The target was a BolA family transcriptional regulator from Alphaproteobacteria, and the binder was a nanobody.

Target sequence: MNRKAKITNILNENLDLYRCYVSDVSESHKGHSGYVKGEETHFEVFIISNDFENKNRLERHKMVNNFLKNEFLGSLHSITYKLMTVSESKKN

Starting nanobody, numbered sequentially along the chain: QVQLQESGGGLVQAGGSLRLSCAASGNVSLILVSGWYRQAPGKEREFVAGINDEETDYADSVKGRFTISRDNAKNTVYLQMNSLKPEDTAVYYCAALTSTRAERYWGQGTQVTVSS

Backbone model:
């Protein structure tokens, strides 16, 4: 199972997901620190979930990073997060 | 807001042992994952070992020879390196990921040289 699929599964198991987008963006980081060809080292993760209600941005980061902590034990270098409630996702 | 300082590197004969230390300061209660990486001349930095509150993991090249551990009272992570080979010669870097960041903090590195 590739890392994109593992991340997606972990998020599904731990959050009530309204939407979840997991994108492997490793090739756009070629030549940067932590890049390893073929190892899915850099991700963007966009989550819409009401599990983020009453949590500020840092609290949401802590929550999701903790779910994914075993994925950071190796070559997964970074994840860029966008973490919103359903209400926040419907505002312009 | 996390600073990492490695120590314990040096020159050792093949088959020998070294223990590296990584002392953390600053917002250490936020550290979620710690690890060791290494970089030999002309090569990319590579993962060596990692530790979180539940698990450890190792690169295949060091399994059975290296052990990562931590002492939470001292905010220090260790790498015990046994049965050292000339191929282990590298600068070893400590790294830490806090629960609030998307990327790791890095130490300055410590040189390990394994001679035949």
């Amino acid at each position: 199972m590739n890392r994109k699929a593992k991340i997606t599964n972990i998020l599904n198991e731990n959050l009530d997901l309204y939407r979840c987008y997991v994108s492997d963006v490793s090739e756009s980081h070629k030549g940067h620190s932590g890049y390893v060809k073929g190892e899915e080292t850099h991700f963007e993760v966009f989550i819409i979930s009401n599990d983020f209600e009453n949590k500020n941005r840092l609290e949401r980061h802590k929550m999701v990073n903790n779910f994914l902590k075993n994925e950071f034990l190796g070559s997964l270098h970074s994840i860029t997060y966008k973490l919103m409630t359903v209400s926040e996702s419907k505002k312009n | 807001q996390v600073q990492l300082q490695e120590s314990g590197g040096g020159l050792v004969q093949a088959g020998g042992s070294l223990r590296l230390s990584c002392a953390a300061s600053g917002n250490v209660s936020l550290i979620l994952v710690s690890g060791w990486y290494r970089q030999a001349p002309g090569k990319e930095r590579e993962f060596v070992a990692g530790i979180n509150d539940e698990e450890t993991d190792y690169a295949d090249s060091v399994k059975g020879r290296f052990t990562i551990s931590r002492d939470n009272a001292k905010n220090t992570v260790y790498l015990q390196m046994n049965s050292l080979k000339p191929e282990d010669t590298a600068v070893y870097y400590c790294a830490a990921l806090t629960s609030t960041r998307a990327e790791r903090y890095w130490g300055q590195g410590t040189q390990v040289t394994v001679s035949s």

All structures and binding outcomes described here were computed rather than measured.

The first step was N52G, in the binder's CDR2, where N52 lay against target K69 and L73 and hydrogen-bonded to N70. The complex bearing N52G was predicted to be far looser than that of the starting design, which remained the template. No reliable pose emerged. Glycine has no side chain to make these contacts, and its flexibility may also have unsettled the loop.

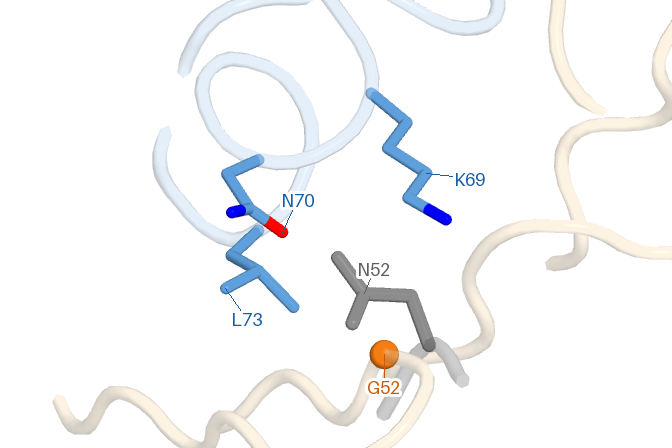
N52G is shown near target K69, N70 and L73, with the old side chain gray, the new residue orange and target residues blue. Here and below, any dashes link polar atoms that lie close in one sampled model; a bond that most other predictions lack is treated as absent in the text.

The next substitution, E55K, replaced a CDR2 glutamate that hydrogen-bonded to target N70. It made predicted binding stronger, and the variant became the template. The lysine gave up the hydrogen bond and rested against both N70 and L73. Its long hydrocarbon stem probably suited the leucine surface better than a carboxylate did, although the reversal of charge may also have mattered.

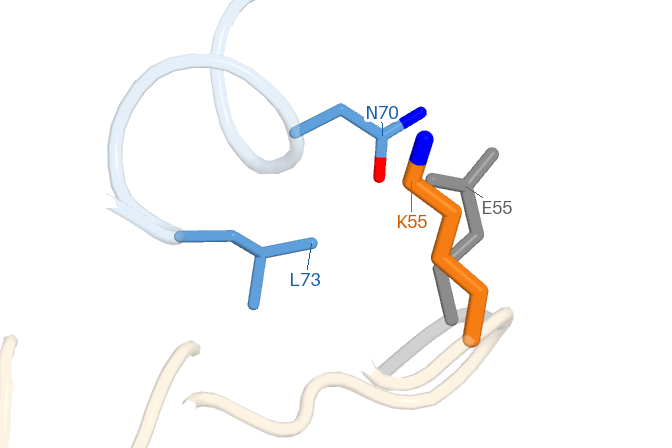
E55K is shown with target N70 and L73.

K55R then exchanged that lysine, lying along target N70 and L73, for arginine. The binder was expected to bind about as tightly, so K55 was kept. Arginine touched the same residues, suggesting that either long, positive side chain could serve.

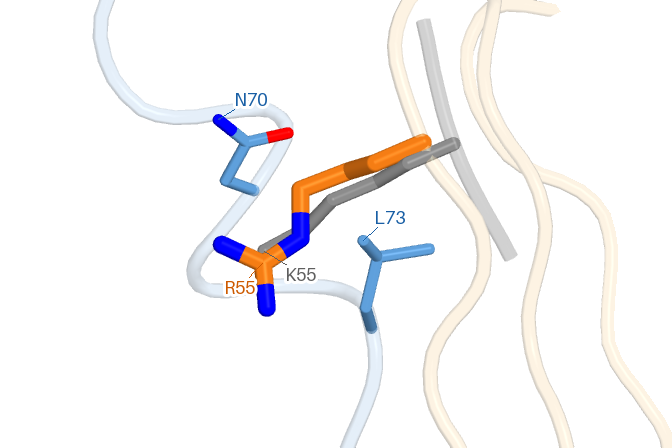
K55R is shown beside target N70 and L73.

Binder E54, also in CDR2, leaned on target K69 and formed a salt bridge with it. The E54V variant was predicted to be about as good a binder as the template and was not adopted. Valine only grazed K69 and N70. The salt bridge seemed dispensable, perhaps because binder D53 also paired with K69.

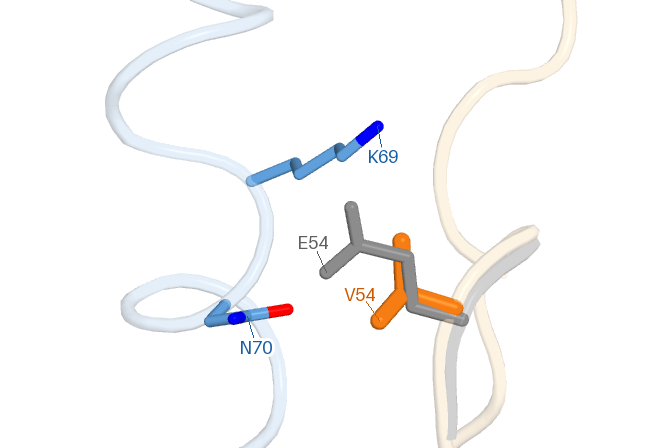
E54V is shown with target K69 and N70.

In CDR1, L32Y enlarged a leucine that sat against target N65 and K69. The resulting complex was likely far looser than with the template. Tyrosine kept those contacts, hydrogen-bonded to N65 and reached F72, while binder N52 and D53 gained contacts with K69. However, binder V33 lost touch with K69, S99 lost its backbone hydrogen bond to N65, and T100 left K62. The ring apparently made its own contacts at the cost of displacing other parts of the binder.

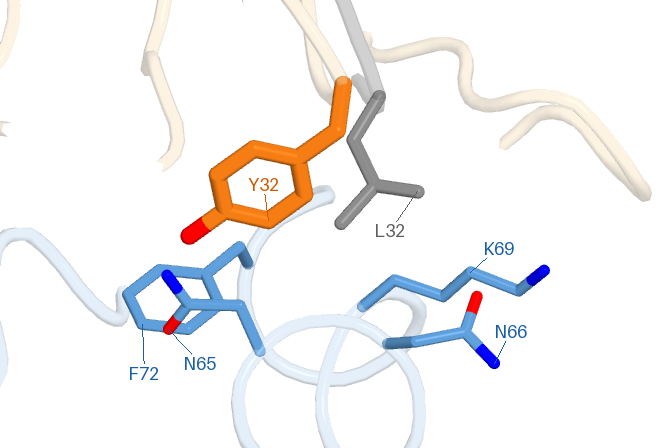
L32Y is shown among target N65, N66, K69 and F72.

D53Y replaced the CDR2 aspartate that formed a salt bridge with target K69. It made predicted binding far weaker, and the variant could not be placed on the target with confidence. Unlike the neighboring glutamate, this acid may have been a necessary partner for K69, though the bulk of tyrosine could also explain the result.

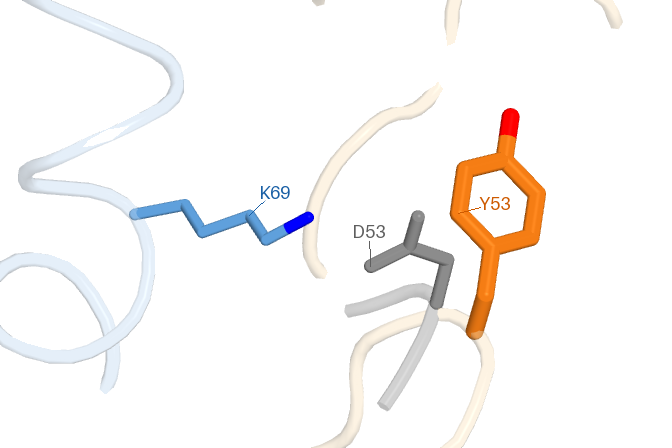
D53Y is shown beside target K69.

T98S removed a methyl group from a CDR3 residue that only brushed target N65. With this substitution, the binder was expected to bind about as tightly, and the template was unchanged. Serine was just as peripheral. Binder S99 lost side-on contact with target K62, and A102 drew away from I79 and Y81, implying that the loop could shift somewhat at little cost.

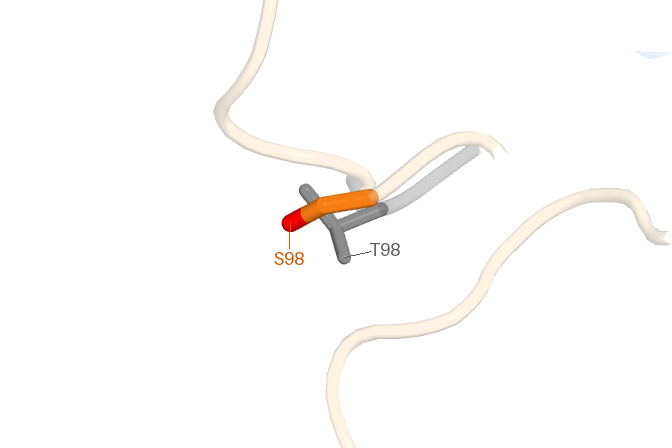
T98S is shown with no target residue close enough to be drawn.

L32E put an acid in place of the leucine that contacted target N65 and K69. This variant was predicted to be a far worse binder than the template and had no dependable pose. Glutamate might in principle have paired with K69. Taken with L32Y, however, the result suggested that the site preferred a nonpolar side chain of moderate size.

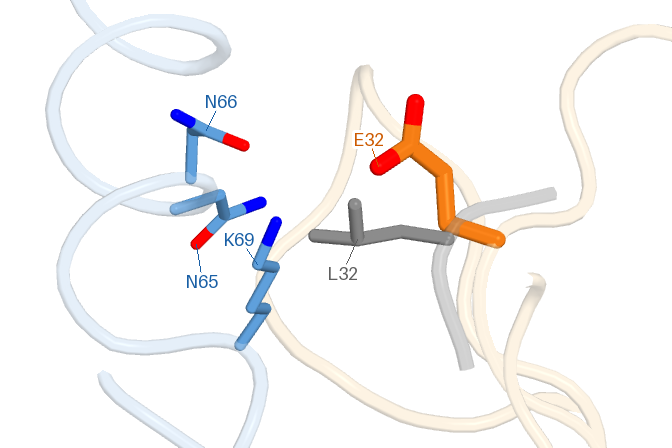
L32E is shown with target N65, N66 and K69.

Binder G50, in CDR2, made only glancing contact with target L73. The complex bearing G50Q was likely far looser than with the template, and its arrangement was uncertain. There was probably no room for glutamine so close to L73. A residue with little contact can still matter by leaving space.

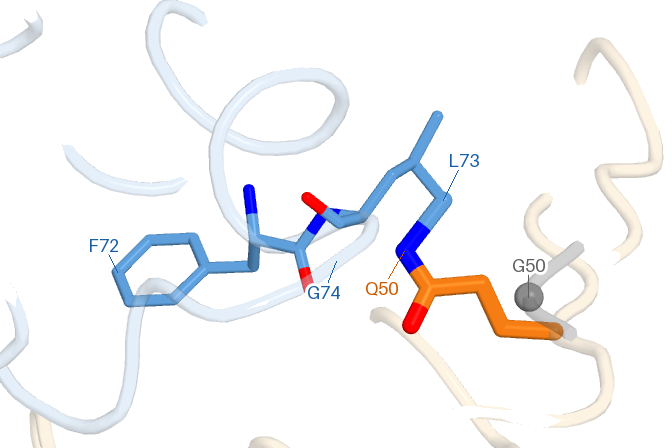
G50Q is shown near target F72, L73 and G74.

V33I added a methylene group to a CDR1 valine nestled against target K69 and F72. It made modelled binding far weaker, leaving no trustworthy pose. Since both residues are nonpolar and branched, the likeliest explanation was a fit too snug for the extra carbon.

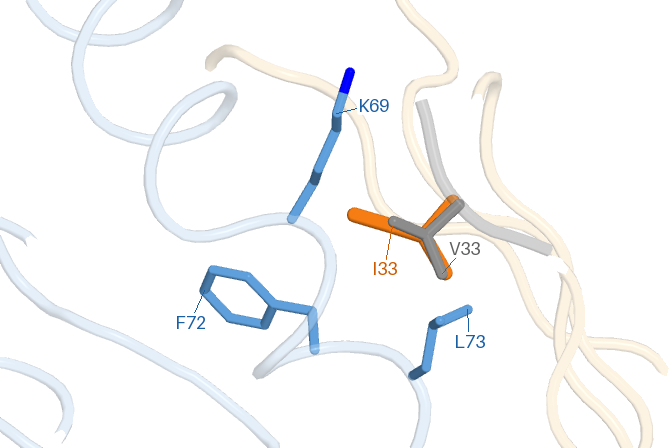
V33I is shown with target K69, F72 and L73.

N52I returned to the CDR2 asparagine, which in the template hydrogen-bonded to target N70 and touched L73. With isoleucine there, the binder was expected to bind far less tightly, and no convincing complex was obtained. Neither glycine nor a nonpolar residue of similar size could stand in for asparagine, which pointed to a need for its hydrogen-bonding amide.

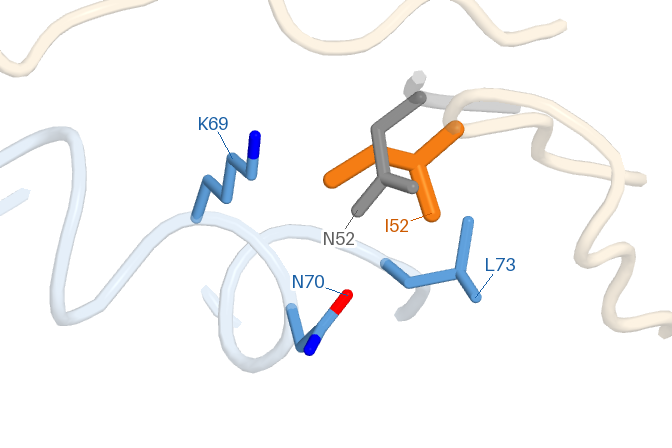
N52I is shown with target K69, N70 and L73.

In CDR3, E103T shortened and neutralized a residue lying against the target strand at S78. The variant was predicted to be about as good a binder as the template and was not carried forward. Threonine still met S78, although binder A102 lost contact with I79 and Y81, and R104 lost its hydrogen bond to the G74 backbone. The charge at position 103 appeared unimportant.

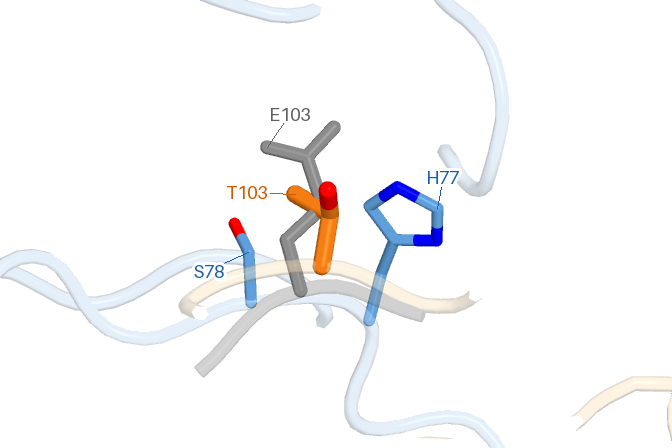
E103T is shown beside target H77 and S78.

S99L altered a CDR3 serine that touched target K62 and used its backbone to hydrogen-bond to N65 and to the K62 backbone. The complex was likely no different in strength, so S99 stayed. Leucine kept the K62 contact and the bond to N65, but the backbone bond to K62 disappeared, as did a bond from binder R104 to the H77 backbone. The added nonpolar surface seemed to bring no net benefit.

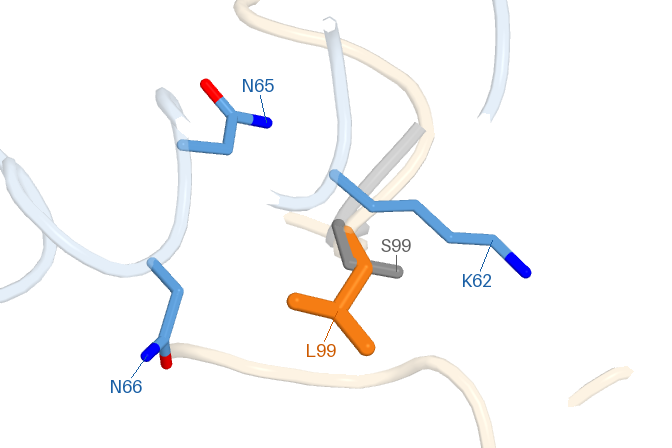
S99L is shown with target K62, N65 and N66.

V33P placed proline at the CDR1 position that contacted target K69 and F72. It made predicted binding far weaker, and the binder's placement became unreliable. Proline restricts the backbone and differs from valine in shape, so, as with isoleucine, a close fit was probably disturbed.

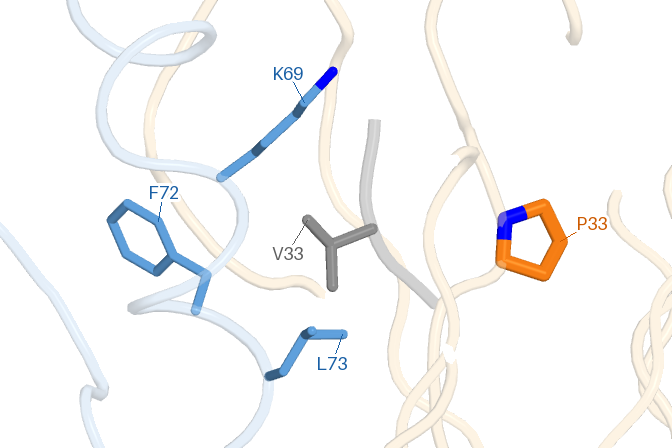
V33P, laid onto the earlier design's pose, is shown with target K69, F72 and L73.

S99E put an acid in place of the serine that bonded through its backbone to target K62 and N65. The binder was expected to bind about as tightly, and the template was retained. Glutamate formed a salt bridge with K62 and kept the bond to N65, though not the backbone bond to K62, while binder L32 reached N66. With serine, leucine and glutamate performing alike, this side chain seemed to matter little.

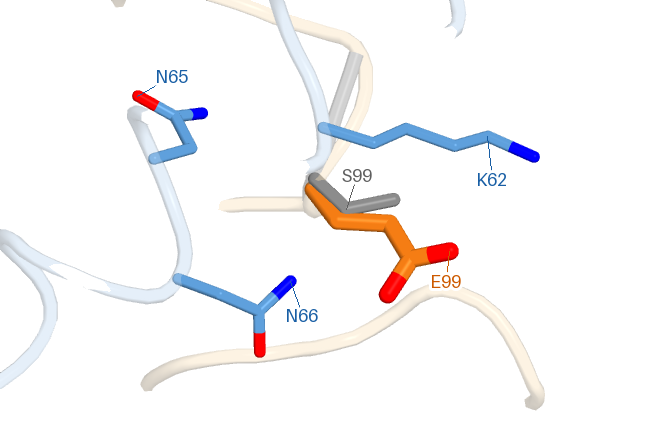
S99E is shown with target K62, N65 and N66.

L97A trimmed a CDR3 leucine that pressed against target F72. The variant was predicted to be a far worse binder than the template, with no well-defined pose. Alanine was presumably too short to cover the aromatic ring and left a gap in the interface.

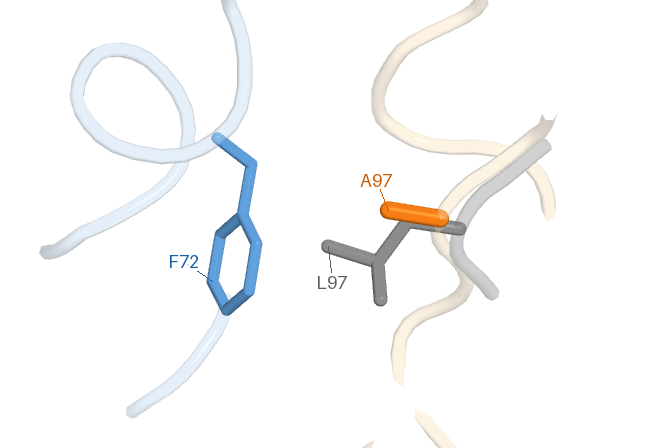
L97A is shown beside target F72.

L97I replaced the same leucine, against target F72, with its isomer. The complex was likely far tighter, and this variant became the template. Isoleucine kept the F72 contact, while binder A102 also reached F72, framework Y37 met H77, and N52 gained a hydrogen bond to the K69 backbone. Binder R101 lost its backbone bond to N65, and R104 lost a bond to the H77 backbone. Branching nearer the backbone may have let the surrounding residues settle more closely while preserving the bulk that alanine lacked.

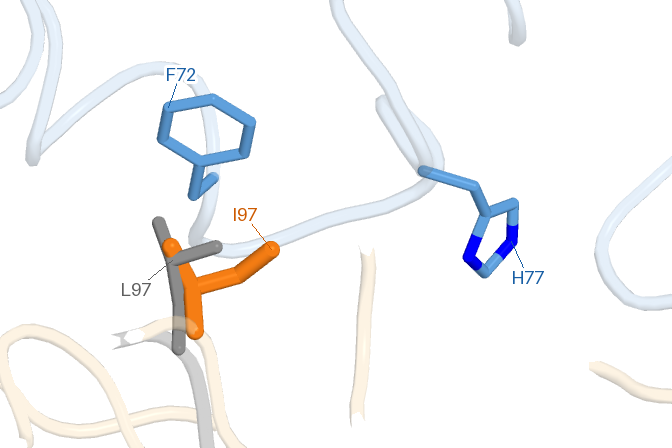
L97I is shown with target F72 and H77.

The best design overall carried E55K and L97I. It had a confidently modelled interface and was predicted to bind far better than the starting nanobody.

Final sequence: QVQLQESGGGLVQAGGSLRLSCAASGNVSLILVSGWYRQAPGKEREFVAGINDEKTDYADSVKGRFTISRDNAKNTVYLQMNSLKPEDTAVYYCAAITSTRAERYWGQGTQVTVSS

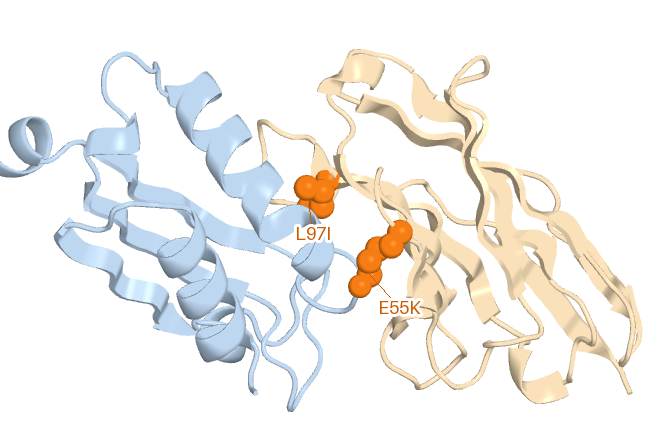
The final complex is shown with the target pale blue, the binder pale orange and the side chains that differ from the start as orange spheres.

For this target, the predictions favored a close nonpolar fit around K69, F72 and L73, supplied by binder L32, V33 and I97, with glycine leaving room at position 50. They also favored selected polar partners: N52 for target N70 and the K69 backbone, D53 for the K69 charge, and lysine or arginine at position 55 along N70 and L73. Framework Y37 and F47 and CDR3 R104 met the target loop from L73 to H77, but were never varied.

Binder positions 54, 98, 99 and 103 tolerated the substitutions tried, and a new salt bridge to target K62 brought no predicted gain. The changes to avoid were added bulk at 32, 33 or 50, an acid at 32, proline at 33, loss of the amide at 52, tyrosine in place of the acid at 53, and a small side chain at 97.